# Editing a nanobody against rhamnulose-1-phosphate aldolase

Target, the aldolase from Actinobaculum suis: MGAAGARLDHLAAVEAGAGNISVACKKQPEGVEEIFPVVGELELPVAVPELAGWTVFVTGSGCRLREIKDRPKEIVSVVIPDATGRRAVWRRAPQATFTKPTSEFNSHLGVHADQVARRKVEHHVLVHGQPPYLTLLSHLPELSNDKAYNEAIFRWEAETIIQVPTGVKFLPFMIPGGEELGQANIAGLREHTMTIWAKHGLMVRSDISPMDAVDKVEYLEAGATYYYRHRLLGENAGGGLTKEELRGVVTAFNIDTTLV

Starting nanobody, numbered sequentially like the target: QVQLQESGGGLVQPGGSLRLSCAASGFKFYTTVFRWYRQAPGEEREFVAFIKIFGGRINYADSVKGRFTISRDNGKNTLYLQMNSLKPEDTAVYFCVAQHETKPPSWGQGTQVTVSS

Co-folded model of the target and the binder:
């Protein structure tokens, strides 16, 4: 989690403690009780019986992601939902600097619950961040749909379609931390590994690691950056990867995608 | 439909080596994350290794790191697990697993590895 948080900060993807990470593990990793000995209880913002007995690592409200690498005990806590999924055992280190999990915890829990139930994975990662160019493009009315948004960002880096073959799901603006956003985000992540939260940020999932999730963000942010800079050349500037060039990459790497 | 078939298991002495193979069909091999799991009798399944095909990312469980090597052969759609310096505690059924980004994983039937003198 620490290296991923540092990379998000490098991308300037974290504003005022807004970025957050969670990891759901079916089997509790060794050493959790030693690292997080302070035991309490937590009422969960959404019911997640699918996560009963899972070990969920999550960043605290207001915490700086770049500090995870150096000070993980100050930033991260562990949540273990009970059988009802409405309450949890909450484990913190004595050094913890926060009083509750991230304000986006409802969205994290909802996606973890849906993904572990639907895809039967035993390890699942979520990253929320606010990368500036992907977020900037989400303000443009002409890009406020899946087709246009994906076409804009996939044309500027040849490896992006290999790394994120599902493309992104564009979600229209919804109140941060709200139930509407949480539900739309769950649905969007069923068929895509990343959702764009218009005028806010994004969420990305990985079955591997926080670093893998951030790798995906970096590919897409680079594409958004090039789109933005190309846009400054004017509407009639040419360039970018053609559909035929993208199909060539898809064929060469046997990518399973609907983007081309 | 994704099909996975493991082979290469068997009986081996402690300190010996085996190479497991997993033949994959029905999906595009290059875009899939592949994993090896193992399960000893009466135990829960245990992660062994994974490979992300593009980008080269590989990881191992601590218990096998330095002894096992995961690899693939793109031309044959085959995943391998080279197991060296085998120990009795490596005795298990080994499963090849194809992890899909939007669907449940596909599991092979498993191949038995027994390490015993």
């Amino acid at each position: 989690m620490g290296a991923a948080g540092a990379r998000l900060d490098h991308l300037a993807a974290v504003e005022a403690g807004a970025g957050n990470i969670s990891v759901a593990c079916k089997k509790q990793p060794e050493g959790v009780e030693e690292i997080f000995p302070v035991v309490g209880e937590l009422e969960l913002p959404v019911a997640v019986p699918e996560l009963a007995g899972w070990t969920v690592f999550v960043t605290g409200s207001g915490c700086r992601l770049r500090e995870i690498k150096d000070r993980p005990k100050e930033i991260v806590s562990v949540v273990i939902p009970d059988a009802t999924g409405r309450r949890a055992v909450w484990r913190r280190a004595p050094q913890a600097t926060f009083t509750k999990p991230t304000s986006e915890f409802n969205s994290h829990l909802g996606v973890h619950a849906d993904q572990v139930a639907r895809r039967k994975v035993e390890h699942h990662v979520l990253v929320h961040g606010q990368p500036p160019y992907l977020t900037l493009l989400s303000h443009l009315p002409e890009l406020s749909n899946d087709k246009a948004y994906n076409e804009a960002i996939f044309r500027w880096e040849a490896e992006t379609i290999i790394q994120v073959p599902t493309g992104v799901k564009f979600l229209p603006f919804m109140i941060p931390g709200g139930e509407e956003l949480g539900q739309a985000n769950i649905a969007g992540l069923r068929e895509h590994t990343m959702t764009i939260w218009a005028k806010h940020g994004l969420m990305v999932r990985s079955d591997i690691s926080p670093m893998d999730a951030v790798d995906k963000v970096e590919y897409l942010e680079a594409g958004a950056t090039y789109y933005y800079r190309h846009r400054l050349l004017g509407e009639n500037a040419g360039g970018g990867l053609t559909k035929e060039e993208l199909r060539g990459v898809v064929t060469a790497f046997n990518i399973d995608t609907t983007l081309v | 439909q994704v099909q996975l078939q493991e082979s290469g298991g068997g009986l081996v002495q402690p300190g010996g080596s085996l190479r497991l193979s997993c033949a994959a069909s029905g999906f595009k091999f290059y875009t899939t994350v592949f994993r090896w799991y193992r399960q000893a009798p009466g135990e829960e399944r245990e992660f062994v290794a994974f490979i992300k095909i593009f980008g080269g990312r590989i990881n191992y469980a601590d218990s096998v790191k330095g002894r096992f090597t995961i690899s693939r052969d793109n031309g044959k759609n085959t995943l391998y697990l080279q197991m060296n310096s085998l120990k009795p505690e490596d005795t298990a059924v080994y499963f090849c697993v194809a992890q899909h980004e939007t669907k449940p994983p596909s599991w092979g039937q498993g191949t038995q590895v027994t390490v015993s003198s």

All structures and binding effects described here were computed, not measured.

## K28->T, F54->Q and G55->P

These edits were a predicted improvement on the starting design, and the variant became the current lead. In CDR1, T28 kept contact with target I255 but left N254. In CDR2, Q54 gave up the phenylalanine's packing, while P55 grazed target Q163 and D215. Contacts hardly explained the gain, though proline may have stiffened the loop.

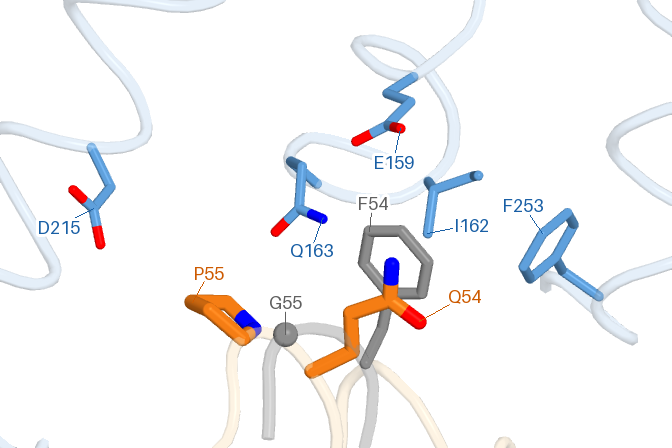
F54->Q and G55->P beside target E159, I162, Q163, D215 and F253, with old side chains gray, new ones orange and target residues blue. Here and below, any dashes link polar atoms that lie close in one sampled model; some don't hold up in repeat predictions, and the text doesn't count them.

## R35->K, R57->P and P104->Q

Together, these changes decreased predicted affinity. K35 lost arginine's hydrogen bond to the target D207 backbone. P57 lost a salt bridge with target D215 and packing against I208 and M211. These losses probably outweighed a new hydrogen bond from Q104, in CDR3, to the target R118 backbone.

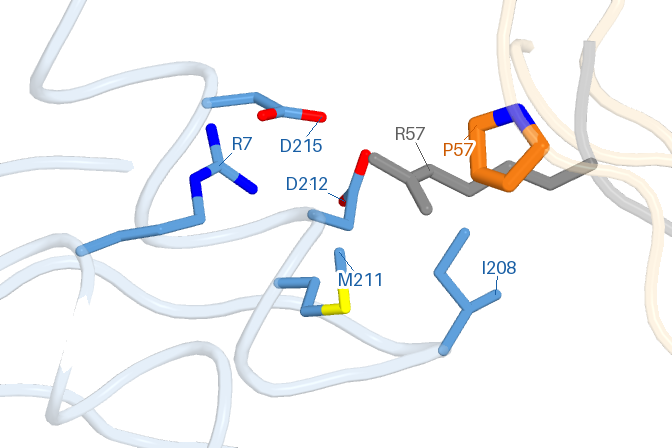
R57->P near target I208, M211, D212 and D215.

## T31->I, R35->N, Q54->Y and P104->Y

This combination neither clearly helped nor hurt modelled binding, and was set aside. Y54 hydrogen-bonded to target E159 and packed against I162 and F253, while Y104 reached target K120. Possibly offsetting this, N35 lost the bond to target D207, and binder K52 and R57 stopped packing on target I208.

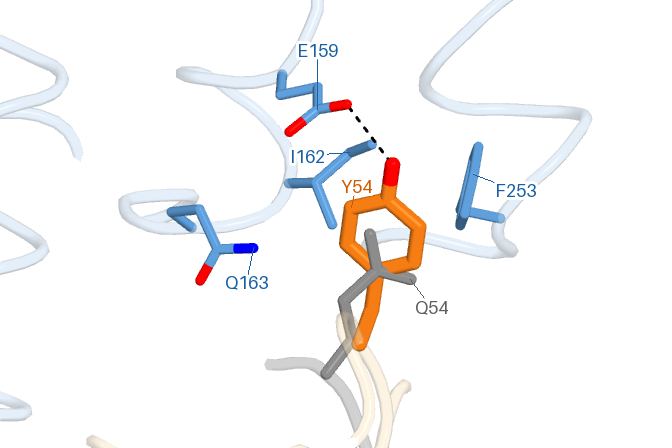
Q54->Y among target E159, I162, Q163 and F253.

## R57->K, E101->W, T102->Y and P104->Q

The model suggested that these edits left affinity far below the current lead's, with no reliable binding arrangement. Binder E101 had formed a salt bridge with target K216, and T102 had rested against target E191. Two large aromatics may have crowded this polar site, although no edit was tested alone.

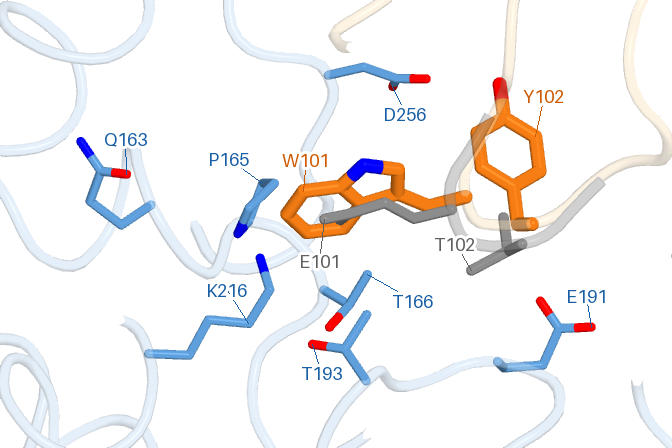
E101->W and T102->Y, overlaid on the earlier pose, near target E191, T193 and K216.

## T28->I, V33->E and K103->L

This variant was a predicted regression. I28 traded packing on target I255 for a backbone hydrogen bond to N254, and L103, like the lysine, only brushed target R119. E33 placed a carboxylate against hydrophobic target I208, plausibly a poor exchange for valine.

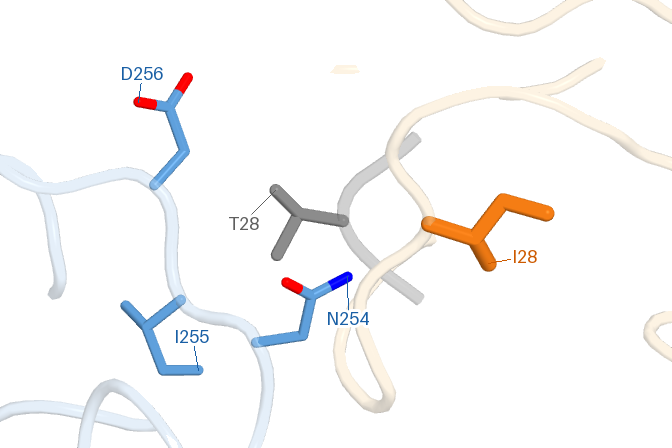
T28->I beside target N254, I255 and D256.

## T28->S, Y30->S, R57->K and E101->D

These substitutions lowered computed affinity. Both serines hydrogen-bonded to the target backbone, but packing on target I255 and F253 disappeared. K57 kept the salt bridge to target D215 without arginine's packing. D101, one methylene shorter than glutamate, lost the salt bridge to target K216, suggesting that charge without reach was insufficient.

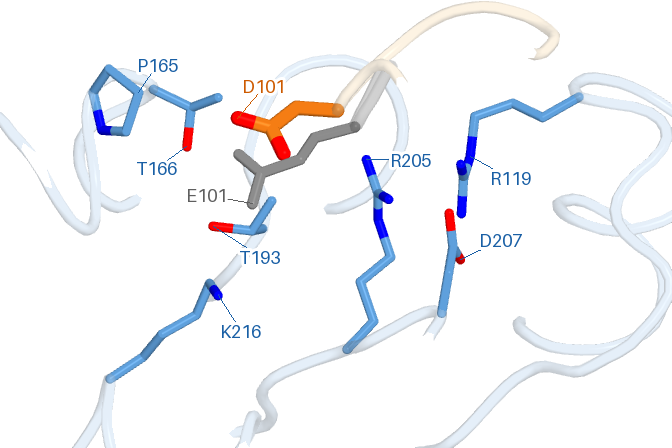
E101->D near target R119, T193, R205 and K216.

## Y30->L, T31->L and K103->Y

When evaluated, these edits hurt predicted binding. L30 still packed on target F253, L31 settled against target P165, and Y103 remained at the margin of target R119. The contacts offered no clear explanation.

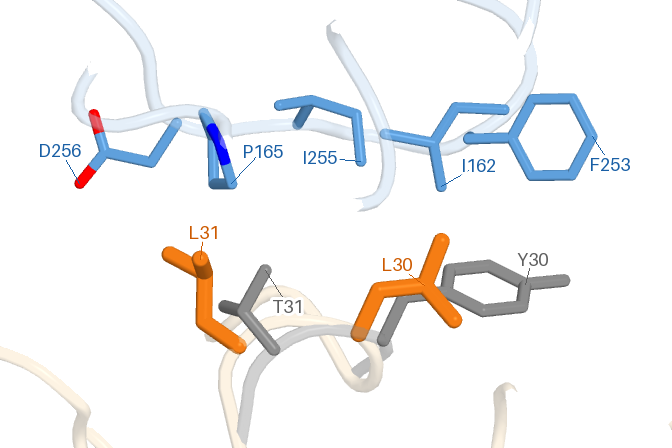
T31->L and Y30->L near target I162, P165 and F253.

## T28->K, F50->M, E101->H and P104->W

Modelling put this variant's affinity far lower and found no convincing complex. The edits removed the F50 ring from target I208 and the P104 ring from target R119. Histidine also could not supply the negative charge with which E101 had paired with target K216, one possible cause.

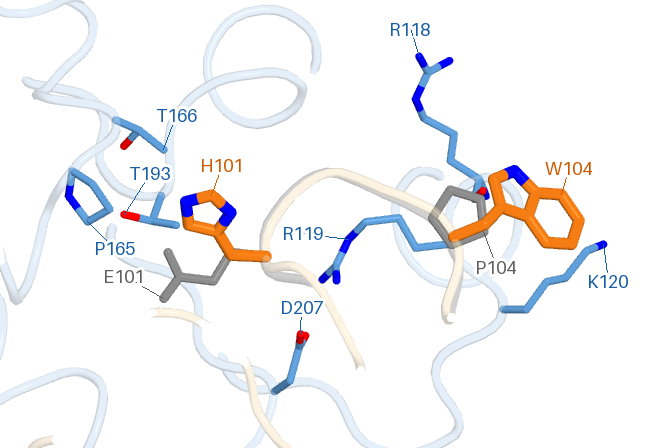
E101->H and P104->W near target R118, R119, K120 and T193.

## T28->I, R57->P and T102->P

The prediction was a large regression, without a dependable pose. Proline could not reproduce the salt bridge from R57 to target D215. A second proline, replacing T102 against target E191, may have distorted the backbone beside binder E101, which had hydrogen-bonded to target R119 and R205.

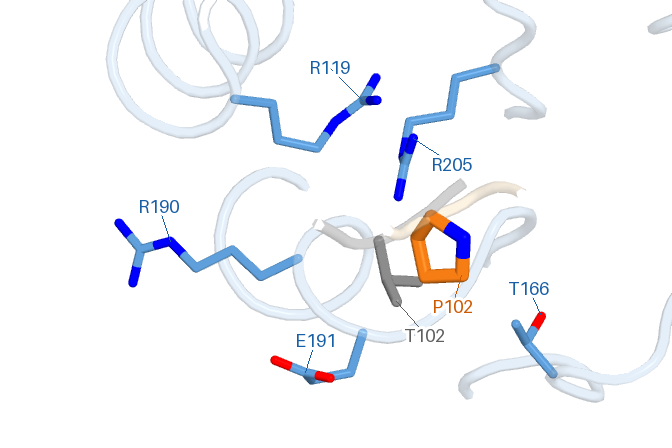
T102->P near target R119, E191 and R205.

## T31->F, R57->F and P104->W

These changes sharply decreased predicted affinity. F31 found no stable partner, and W104 shifted from target R119 to R118 and K120. F57 lay against target D212 and lost the link to D215. A ring with no hydrogen-bond donor probably suited these carboxylates poorly.

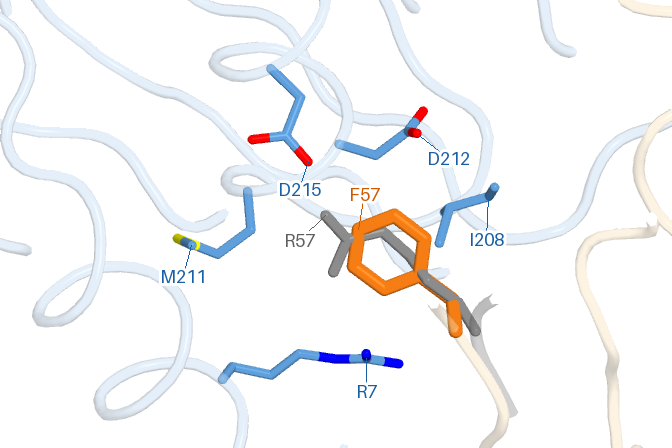
R57->F near target I208, M211, D212 and D215.

## T28->K, T31->S and P55->R

Computed binding was about unchanged, so the current lead stayed. R55 formed a salt bridge with target D215 and a hydrogen bond to Y219, but neighboring binder R57 lost its packing on target I208. K28 and S31 made only glancing contacts. The extra polar bonds brought no evident net benefit.

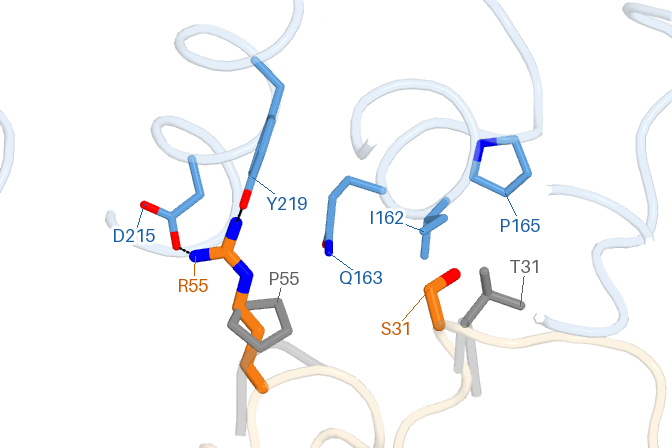
P55->R and T31->S near target I162, P165, D215 and Y219.

## V33->I, R35->K, F50->E and E101->Y

The model indicated far weaker binding and could not place the nanobody confidently. Binder V33 and F50 had both packed on target I208, an unpromising partner for glutamate. Meanwhile, Y101 removed the charge that had paired with target K216. Either mismatch could have contributed.

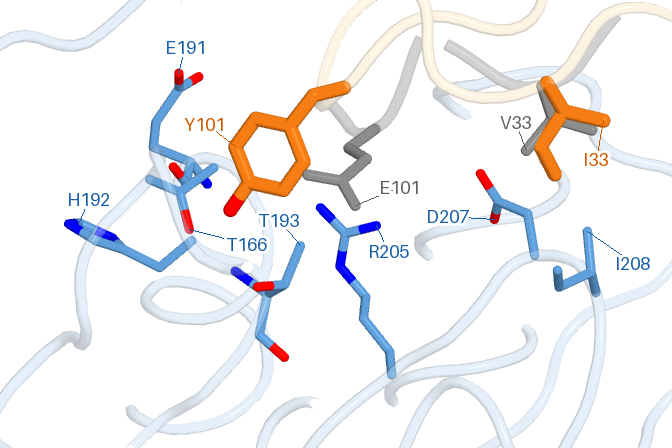
E101->Y and V33->I, overlaid on the earlier pose, near target T193, R205, D207 and I208.

## T28->K, R35->Y, Q54->Y and R57->Y

This variant was a predicted improvement and became the current lead. K28 hydrogen-bonded to target N254 and packed along N254, I255 and D256. Y35 only skimmed target D207 and I208. Y54 hydrogen-bonded to target E159, while Y57 packed on target I208 and D212 and replaced the D215 salt bridge with a hydrogen bond.

Tyrosine's ring and hydroxyl appeared to suit these mixed acidic and hydrophobic patches. However, K28 and Y54 had each appeared in a variant with no net gain, and no single edit could be credited.

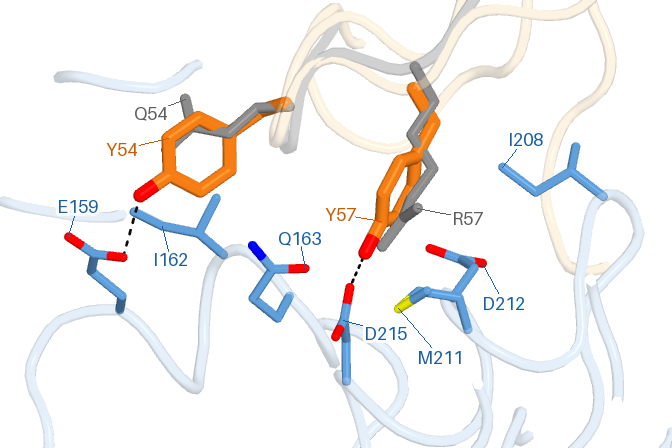
R57->Y and Q54->Y near target E159, I162, Q163, I208, D212 and D215.

## V33->I, F34->M and P105->L

These edits reduced predicted affinity relative to the current lead. I33 still packed on target I208, and M34 made no lasting contact. L105 packed on target V121 and formed a backbone-to-backbone hydrogen bond with R119, but binder E101 lost its own bond to that residue. That loss, or altered packing within the nanobody, may have been responsible.

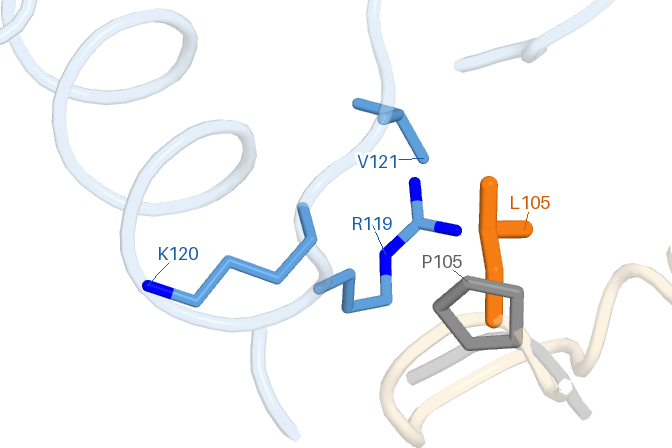
P105->L beside target R119, K120 and V121.

## K28->L, K52->R and P55->V

In the computed evaluation, this set hurt binding severely and yielded no trustworthy pose. Leucine could not keep the side-chain chemistry of K28, which had hydrogen-bonded to target N254. K52 had packed on target I208 and paired with D212, close to positively charged K216. Bulkier arginine may have fitted poorly there, and V55 may have loosened CDR2.

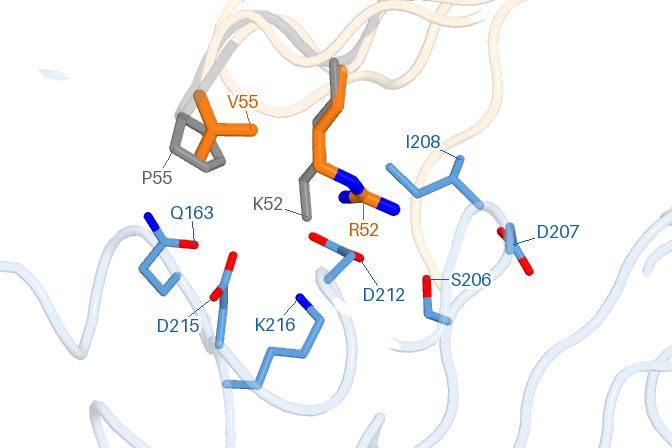
K52->R and P55->V, overlaid on the earlier pose, near target I208, D212, D215 and K216.

## Q99->D, H100->F and P105->L

The model suggested that these CDR3 edits left affinity higher, and the variant became the current lead. D99 gave up glutamine's packing on target V121 and formed a salt bridge with R119, despite the nearby negative charge of D207. F100 lost histidine's backbone bond to target R119. L105, which unlike proline has a backbone NH, bonded to that residue's backbone and packed on K120 and V121.

Because L105 had also appeared in a poorer variant, the gain probably depended on the accompanying edits.

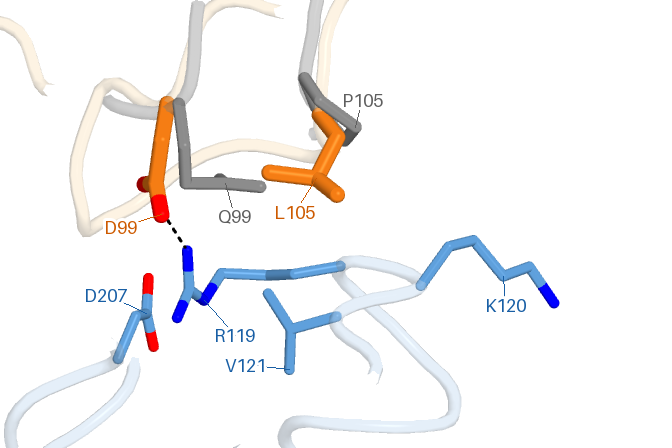
Q99->D and P105->L near target R119, K120, V121 and D207.

## Y35->Q, Y54->F and D99->E

This variant was a large predicted regression. Q35 lost tyrosine's light contact with target D207 and I208. F54 preserved the packing but, lacking a hydroxyl, lost the hydrogen bond to target E159. The longer E99 lost the salt bridge to target R119 while remaining near D207, probably leaving the repulsion uncompensated.

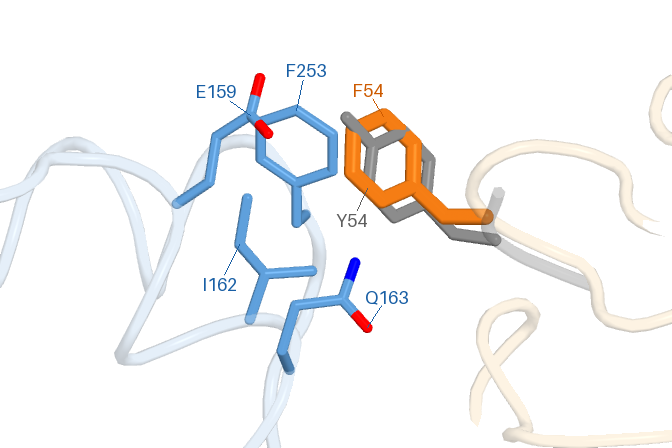
Y54->F among target E159, I162, Q163 and F253.

## The resulting design

The best design was the variant that introduced Q99->D, H100->F and P105->L, retaining R35->Y, F54->Y, G55->P and R57->Y relative to the start. Its predicted binding was far better than the starting nanobody's, with a confidently modelled interface.

Final sequence: QVQLQESGGGLVQPGGSLRLSCAASGFKFYTTVFYWYRQAPGEEREFVAFIKIYPGYINYADSVKGRFTISRDNGKNTLYLQMNSLKPEDTAVYFCVADFETKPLSWGQGTQVTVSS

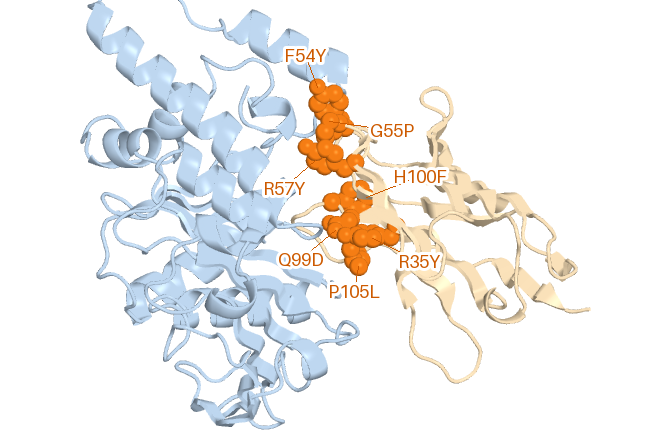
The final complex, with the target pale blue, the binder pale orange and side chains differing from the start as orange spheres.

## What the predictions favored

Since edits came in groups, these preferences were inferences. In CDR3, the predictions favored acids of the right length: D99 for target R119 and E101 for target K216. Alongside them, L105 supplied a backbone bond to target R119 and packing on V121.

In CDR2, they favored F50 against target I208, K52 paired with target D212, and tyrosines at 54 and 57 hydrogen-bonding to target E159 and D215. In CDR1, K28 and Y30 covered the target stretch from F253 to D256.

The predictions argued against replacing E101, placing proline or phenylalanine at binder position 57, lengthening D99, or putting acids at binder positions 33 and 50 against target I208.